# Side-chain swaps in a nanobody against a hemerythrin family protein

Target, a hemerythrin family protein from Desulfuromonadia: MALISWSDSLSVKVKQFDDQHKKLVDMVNQLFDAMKAGKGNQVMGDILKSLIQYTQTHFAAEERIMKQYGYPDFEAHKKEHNALVMQVLDLQKQFQEGKAVLTQNVMTFLRDWLSKHIQGDDKKYGVYLNGKGVS

Starting nanobody: QVQLQESGGGLVQAGGSLRLSCVASGRSSSIDITVWFRQAPGKERKFVAAINDEGTLYAESVKGRFTISRDNAKNTVHLQMNSLKPEDTAVYYCHSLGADSLDQYWGKGTQVTVSS

Predicted structure:
Amino acid sequence: MALISWSDSLSVKVKQFDDQHKKLVDMVNQLFDAMKAGKGNQVMGDILKSLIQYTQTHFAAEERIMKQYGYPDFEAHKKEHNALVMQVLDLQKQFQEGKAVLTQNVMTFLRDWLSKHIQGDDKKYGVYLNGKGVS
Amino acid sequence: QVQLQESGGGLVQAGGSLRLSCVASGRSSSIDITVWFRQAPGKERKFVAAINDEGTLYAESVKGRFTISRDNAKNTVHLQMNSLKPEDTAVYYCHSLGADSLDQYWGKGTQVTVSS
Repeated sequence: MALISWSDSLSVKVKQFDDQHKKLVDMVNQLFDAMKAGKGNQVMGDILKSLIQYTQTHFAAEERIMKQYGYPDFEAHKKEHNALVMQVLDLQKQFQEGKAVLTQNVMTFLRDWLSKHIQGDDKKYGVYLNGKGVS
Repeated sequence: QVQLQESGGGLVQAGGSLRLSCVASGRSSSIDITVWFRQAPGKERKFVAAINDEGTLYAESVKGRFTISRDNAKNTVHLQMNSLKPEDTAVYYCHSLGADSLDQYWGKGTQVTVSS
């Protein structure tokens, strides 16, 4: 069973960002699958690195469109992006130091981390952008 | 596109101090985080410290000895390295995460050598 199953409840009603969120979900599920399959630390570290790199690309794209359309809560949203980035970097740091083992607790953290981004923060800009004609 | 330039490395005796600088050029509004890595001869690059608007993060091996700071007016990040040890000997690289985010951007590196 996938750690995160995509459903319409995760949609922010903007196709570009639904597609990007699906890719993030896929990467988290890939890391979960690698953990369940007992893959070596190098394989799991590579997946985590790709997840972090794509997260940066995704946040930059969101911030760009928020600026473009004058989203009133841009600064609060960017603050949350900065906090989320530091959280996953801390996980990468622990993994590189040999302290992190991919466990159920780590995967629960990543699931909740991604869900907080999508359902807590991104749905708000989706409503705003729909009001500007972006879907 | 971000371009990164490190400086401030050199040769220092154990117990000494160095201050590294990373100057970023390009789209400064897209640089949200700066990360320092180091690479000892024959080893992989390892995380040292990171800074963004929400805080700082340090590798355990440098916590309490190194301080990362940012001067936004000069678009510069510093790494103050105190109580240096021979095991801190490495090439130190700065790296921008999230800046237009298409590829990793790395500086050329600055050598730090700590003699016993």

The site is a helical surface where the target's hydrophobic V85, M86 and L89 lie among polar and charged residues. All structures and binding effects here are computed, not measured. Numbering is sequential along each chain, rather than by an antibody scheme.

## R27Q, N52Q and L57F

The first variant swaps R to Q at position 27 in CDR1 and, in CDR2, N to Q at 52 and L to F at 57. R27 has no stable contact, N52 hydrogen-bonds to the target's N82 backbone and packs against M86, and L57 meets L89, D90 and K93. Predicted affinity is far lower than for the starting design. No reliable pose emerges, though the larger CDR2 side chains may crowd the helix.

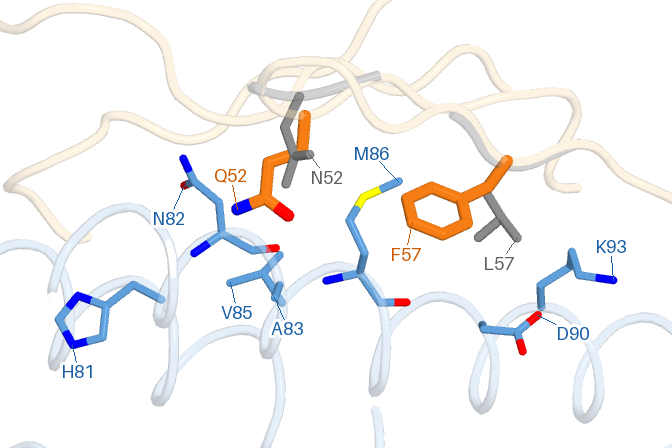
L57F and N52Q, overlaid on the earlier pose near target N82, M86 and D90, with old side chains gray, new ones orange and target residues blue. Each close-up shows one of several predicted models, with close polar atoms joined by dashes; a bond that most other predictions lack is treated as absent in the text.

## N52S, E54D, G98D and Q104E

The swaps are N to S at position 52, E to D at 54, G to D at 98 and Q to E at 104. N52 bonds to target N82, E54 forms a salt bridge with target K79, G98 has no steady partner, and Q104 meets target Q53. The variant ranks far worse. Its pose is uncertain, but shorter CDR2 side chains may fail to reach their partners.

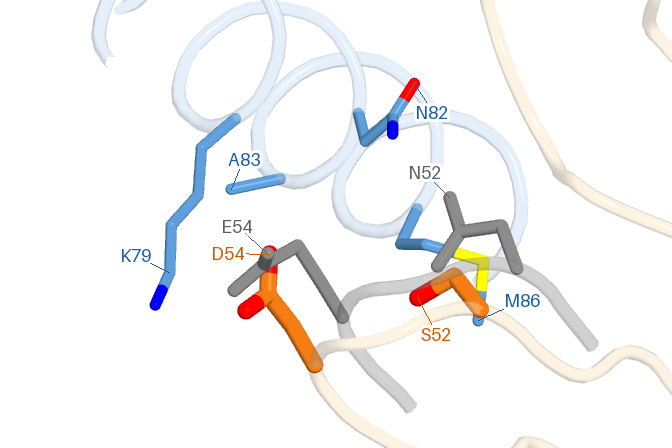
E54D and N52S near target K79, N82 and M86.

## L97V, L102A and Q104E

CDR3 changes L to V at position 97, L to A at 102 and Q to E at 104. L97 and Q104 rest against target Q56 and Q53, respectively, while L102 lacks a stable contact. Predicted affinity is higher, making this the current lead. V97 keeps Q56, A102 reaches target T57, and E104 only grazes Q53. Less bulk may let the loop sit closer.

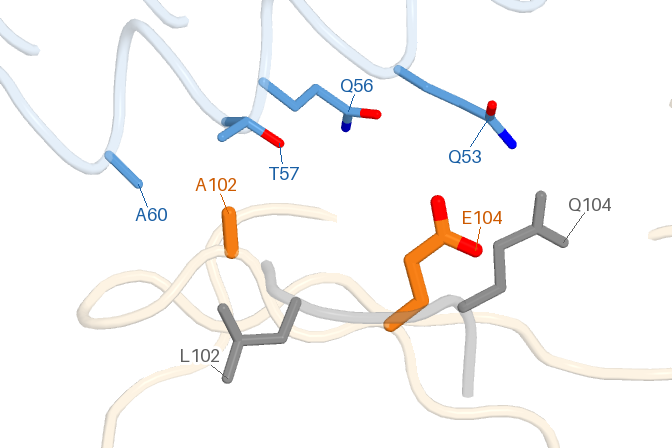
L102A and Q104E near target Q53 and T57, with the old binder overlaid on the new pose.

## G98L

This CDR3 swap is G to L at position 98, which has no lasting target contact. The variant ranks better and becomes the current lead. Leucine finds no steady partner either, so contacts do not explain the gain; replacing flexible glycine might stiffen the loop.

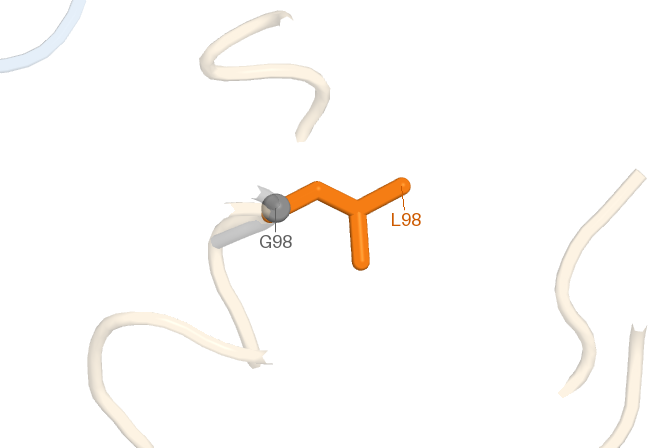
G98L, with no target residue close enough to draw.

## E54D, T56N and S101G

Next come E to D at position 54, T to N at 56 and S to G at 101. E54 pairs with target K79, while T56 and S101 brush target M86 and A60, respectively. The swaps are predicted to impair binding sharply. D54 loses K79, plausibly because aspartate is too short, and binder D100 loses its salt bridge to target K67.

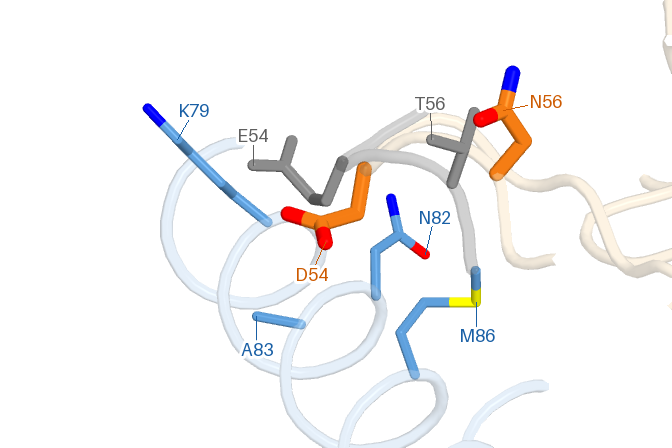
E54D and T56N near target K79, N82 and M86.

## N52S

Alone, N to S at position 52 replaces the CDR2 amide that bonds to the target's N82 backbone. Predicted affinity is far lower. Serine retains only target M86, and the neighboring E54 loses its salt bridge to target K79. In this setting, asparagine appears to hold the loop in place.

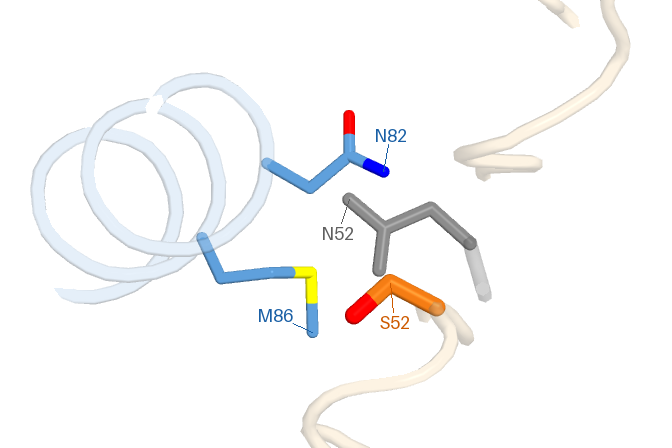
N52S beside target N82 and M86.

## D53E, E54Y and A99F

This variant swaps D to E at position 53, E to Y at 54 and A to F at 99. D53 grazes target N82, E54 pairs with K79, and A99 lies lightly against target A60, E63 and K78. It ranks far worse. Y54 adds packing with target M86, and F99 with E63 and K78, but these may not repay the lost K79 salt bridge.

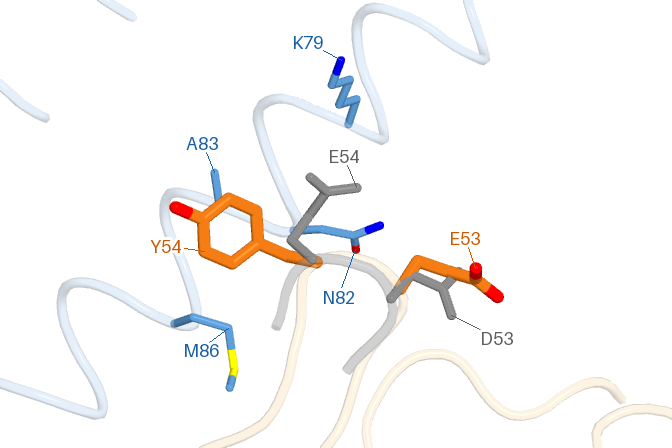
E54Y and D53E near target K79, N82 and M86.

## S101I

S to I at position 101 replaces a CDR3 residue that skims target A60. Predicted affinity is essentially unchanged, and the current lead stays. A backbone hydrogen bond to target R64 appears, along with framework bonds to target Q96, while the D100 salt bridge to target K67 disappears. Gains and losses may cancel.

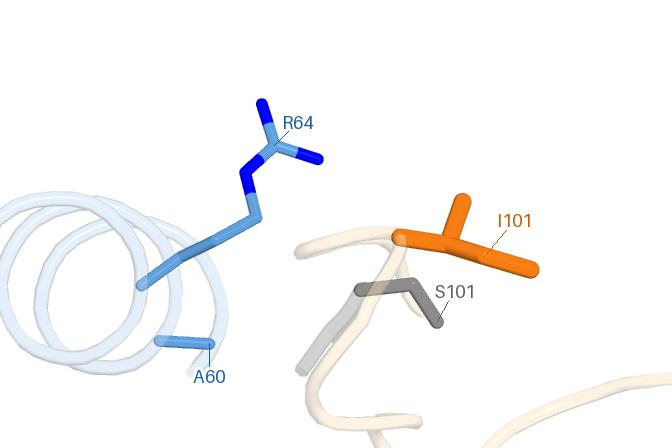
S101I near target A60 and R64.

## D32S, I33L and N52T

CDR1 swaps D to S at position 32 and I to L at 33 accompany N to T at 52. D32 forms a salt bridge with target K78, I33 grazes the hydrophobic patch, and N52 bonds to target N82. The variant ranks far worse and has no dependable pose. Removing both polar anchors is a plausible cause.

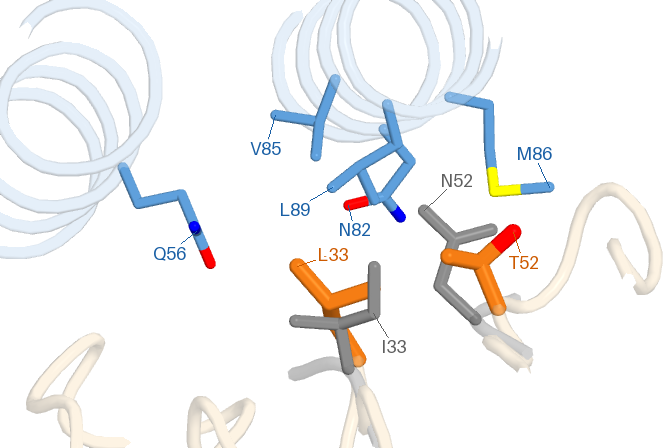
I33L and N52T near target N82, V85, M86 and L89.

## I33L, L57F and E104Y

The swaps are I to L at position 33, L to F at 57 and E to Y at 104. I33 brushes the hydrophobic patch, L57 packs against target L89 and D90, and E104 skims target Q53. Predicted affinity is much lower. The rings may be too bulky, but with no convincing pose the cause stays open.

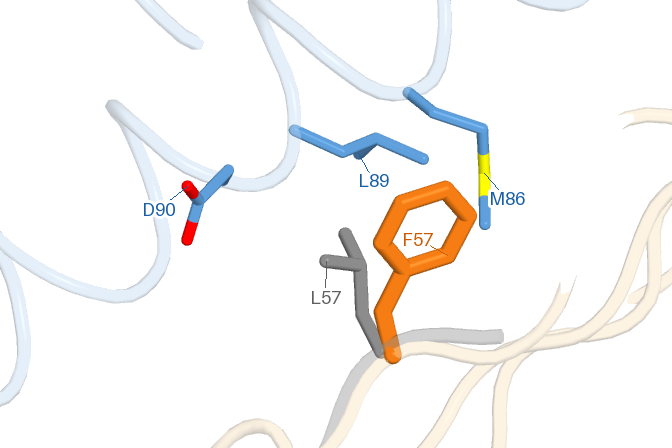
L57F overlaid on the earlier pose near target M86, L89 and D90.

## L57P, Y58D and A102M

Here the swaps are L to P at position 57, Y to D at 58 and A to M at 102. L57 meets target L89 and D90, Y58 grazes target K93, and A102 rests on target T57. They are predicted to impair binding severely, and no clear pose forms. Proline could distort CDR2, or methionine could overfill a tight space.

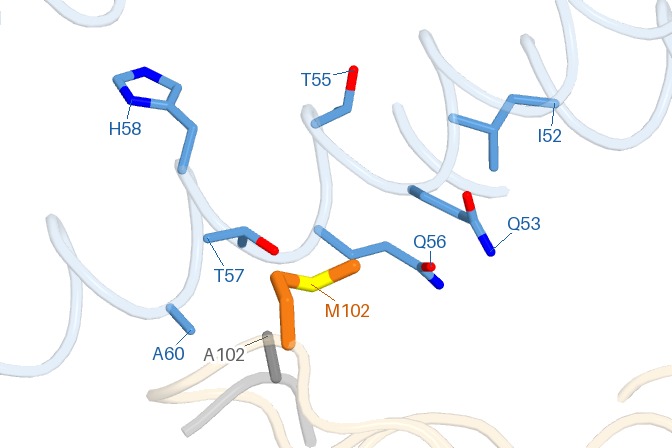
A102M overlaid on the earlier pose near target Q56, T57 and A60.

## N52S, G55R, A99I and S101D

This variant combines N to S at position 52, G to R at 55, A to I at 99 and S to D at 101. N52 bonds to target N82; the others lightly touch target M86 (G55), A60 (A99 and S101), and E63 and K78 (A99). It ranks better and becomes the current lead.

R55 packs against M86 and forms a salt bridge with target D90, I99 lies against target E63, R64 and K78, and D101 grazes R64. S52 again loses N82, but binder D32 now bonds to it and E54 keeps its salt bridge. Together these contacts may offset a swap that was costly alone.

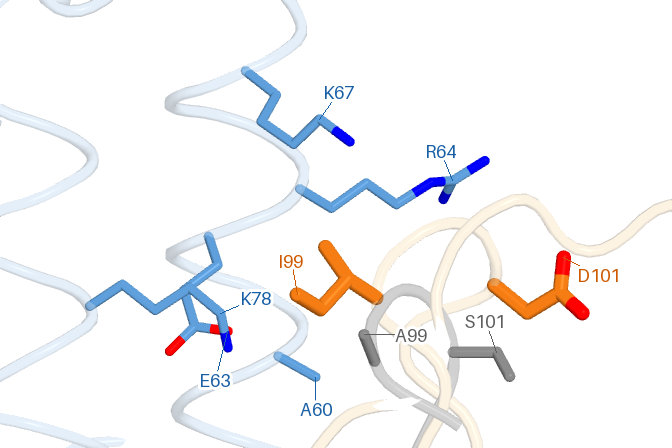
A99I and S101D near target E63, R64 and K78.

## S28T, I31L and D103Q

S to T at position 28 and I to L at 31 in CDR1 join D to Q at 103 in CDR3, all without steady target contacts. Predicted affinity is higher, and this becomes the current lead. The new residues also lack stable partners, suggesting an indirect effect. I99 gains target K67 and F74, and framework R45 bonds to target Q96 through the backbone, although R55 loses its D90 salt bridge.

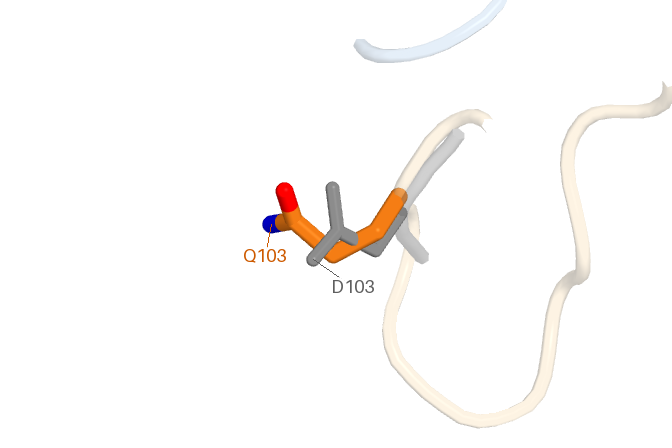
D103Q, with no target residue near enough to show.

## V97I, I99E, D101S and E104D

CDR3 swaps V to I at position 97, I to E at 99, D to S at 101 and E to D at 104. V97 meets target Q56 and T57; I99 meets E63, R64, K67 and F74; D101 grazes R64; and E104 meets Q53. The variant ranks worse. D104 hydrogen-bonds to Q53, but I97 loses T57 and E99 only brushes target K78. Lost nonpolar packing may outweigh the new bond.

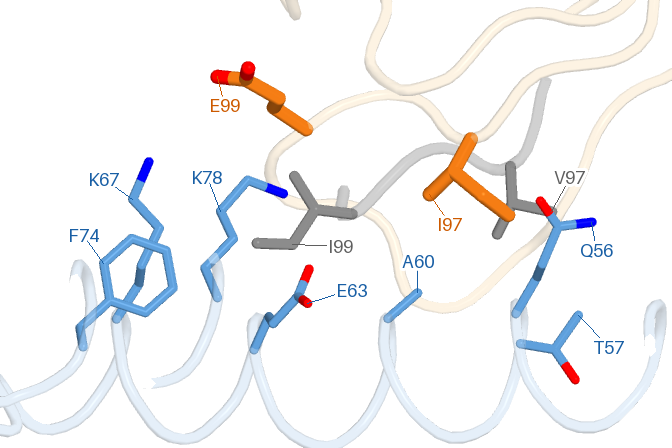
I99E and V97I near target Q56, T57, E63 and F74.

## T34I, D53E, L98S and I99S

The swaps are T to I at position 34, D to E at 53, L to S at 98 and I to S at 99. T34 and D53 lack stable contacts, L98 skims target A60, and I99 fills the space beside target F74. Predicted affinity is lower, so the current lead stands. S99 makes only light contacts, and D32 loses its bond to target N82. Serine is probably too small to replace isoleucine's packing.

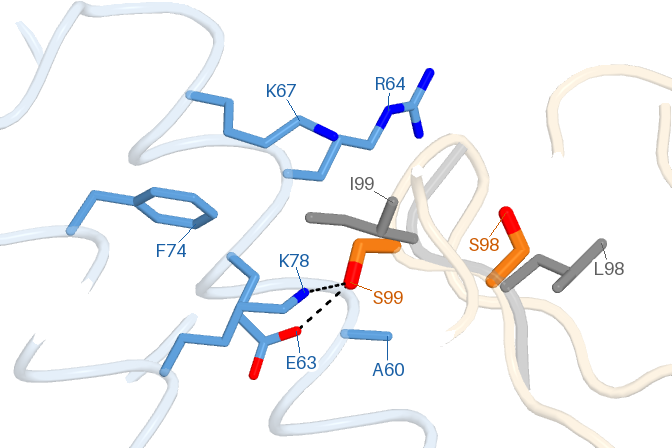
I99S and L98S near target A60, E63, R64 and F74.

## The resulting design

The best design is the variant that adds S28T, I31L and D103Q. It ranks far better than the start and has a confidently predicted interface.

Final nanobody: QVQLQESGGGLVQAGGSLRLSCVASGRTSSLDITVWFRQAPGKERKFVAAISDERTLYAESVKGRFTISRDNAKNTVHLQMNSLKPEDTAVYYCHSVLIDDAQEYWGKGTQVTVSS

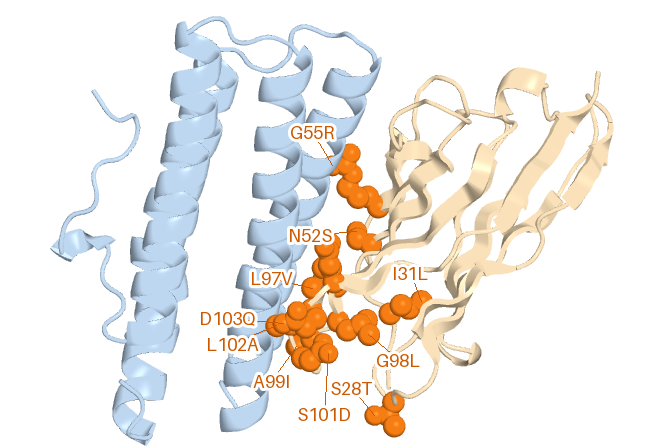
The final complex, with the target pale blue, the binder pale orange and side chains that differ from the start as orange spheres.

## What this target wants

The predictions favor acidic binder residues facing the target's lysines: D32 for K78, and full-length E54 for K79. Target N82 appears to need a hydrogen-bond partner, whether N52 or D32. Aliphatic I33, V35 and L57 cover the target's V85, M86 and L89 patch, while the framework at R45, F47 and E60 bonds to target Q96 and E97.

In CDR3, the favored pattern is compact V97 and A102, leucine rather than glycine at 98, and isoleucine at 99, against target F74 and the carbon portions of nearby charged side chains. The predictions disfavor N52S without compensating contacts. They also argue against shortening or neutralizing E54, F or P at 57, and polar residues at 99, although these were tested only alongside other swaps.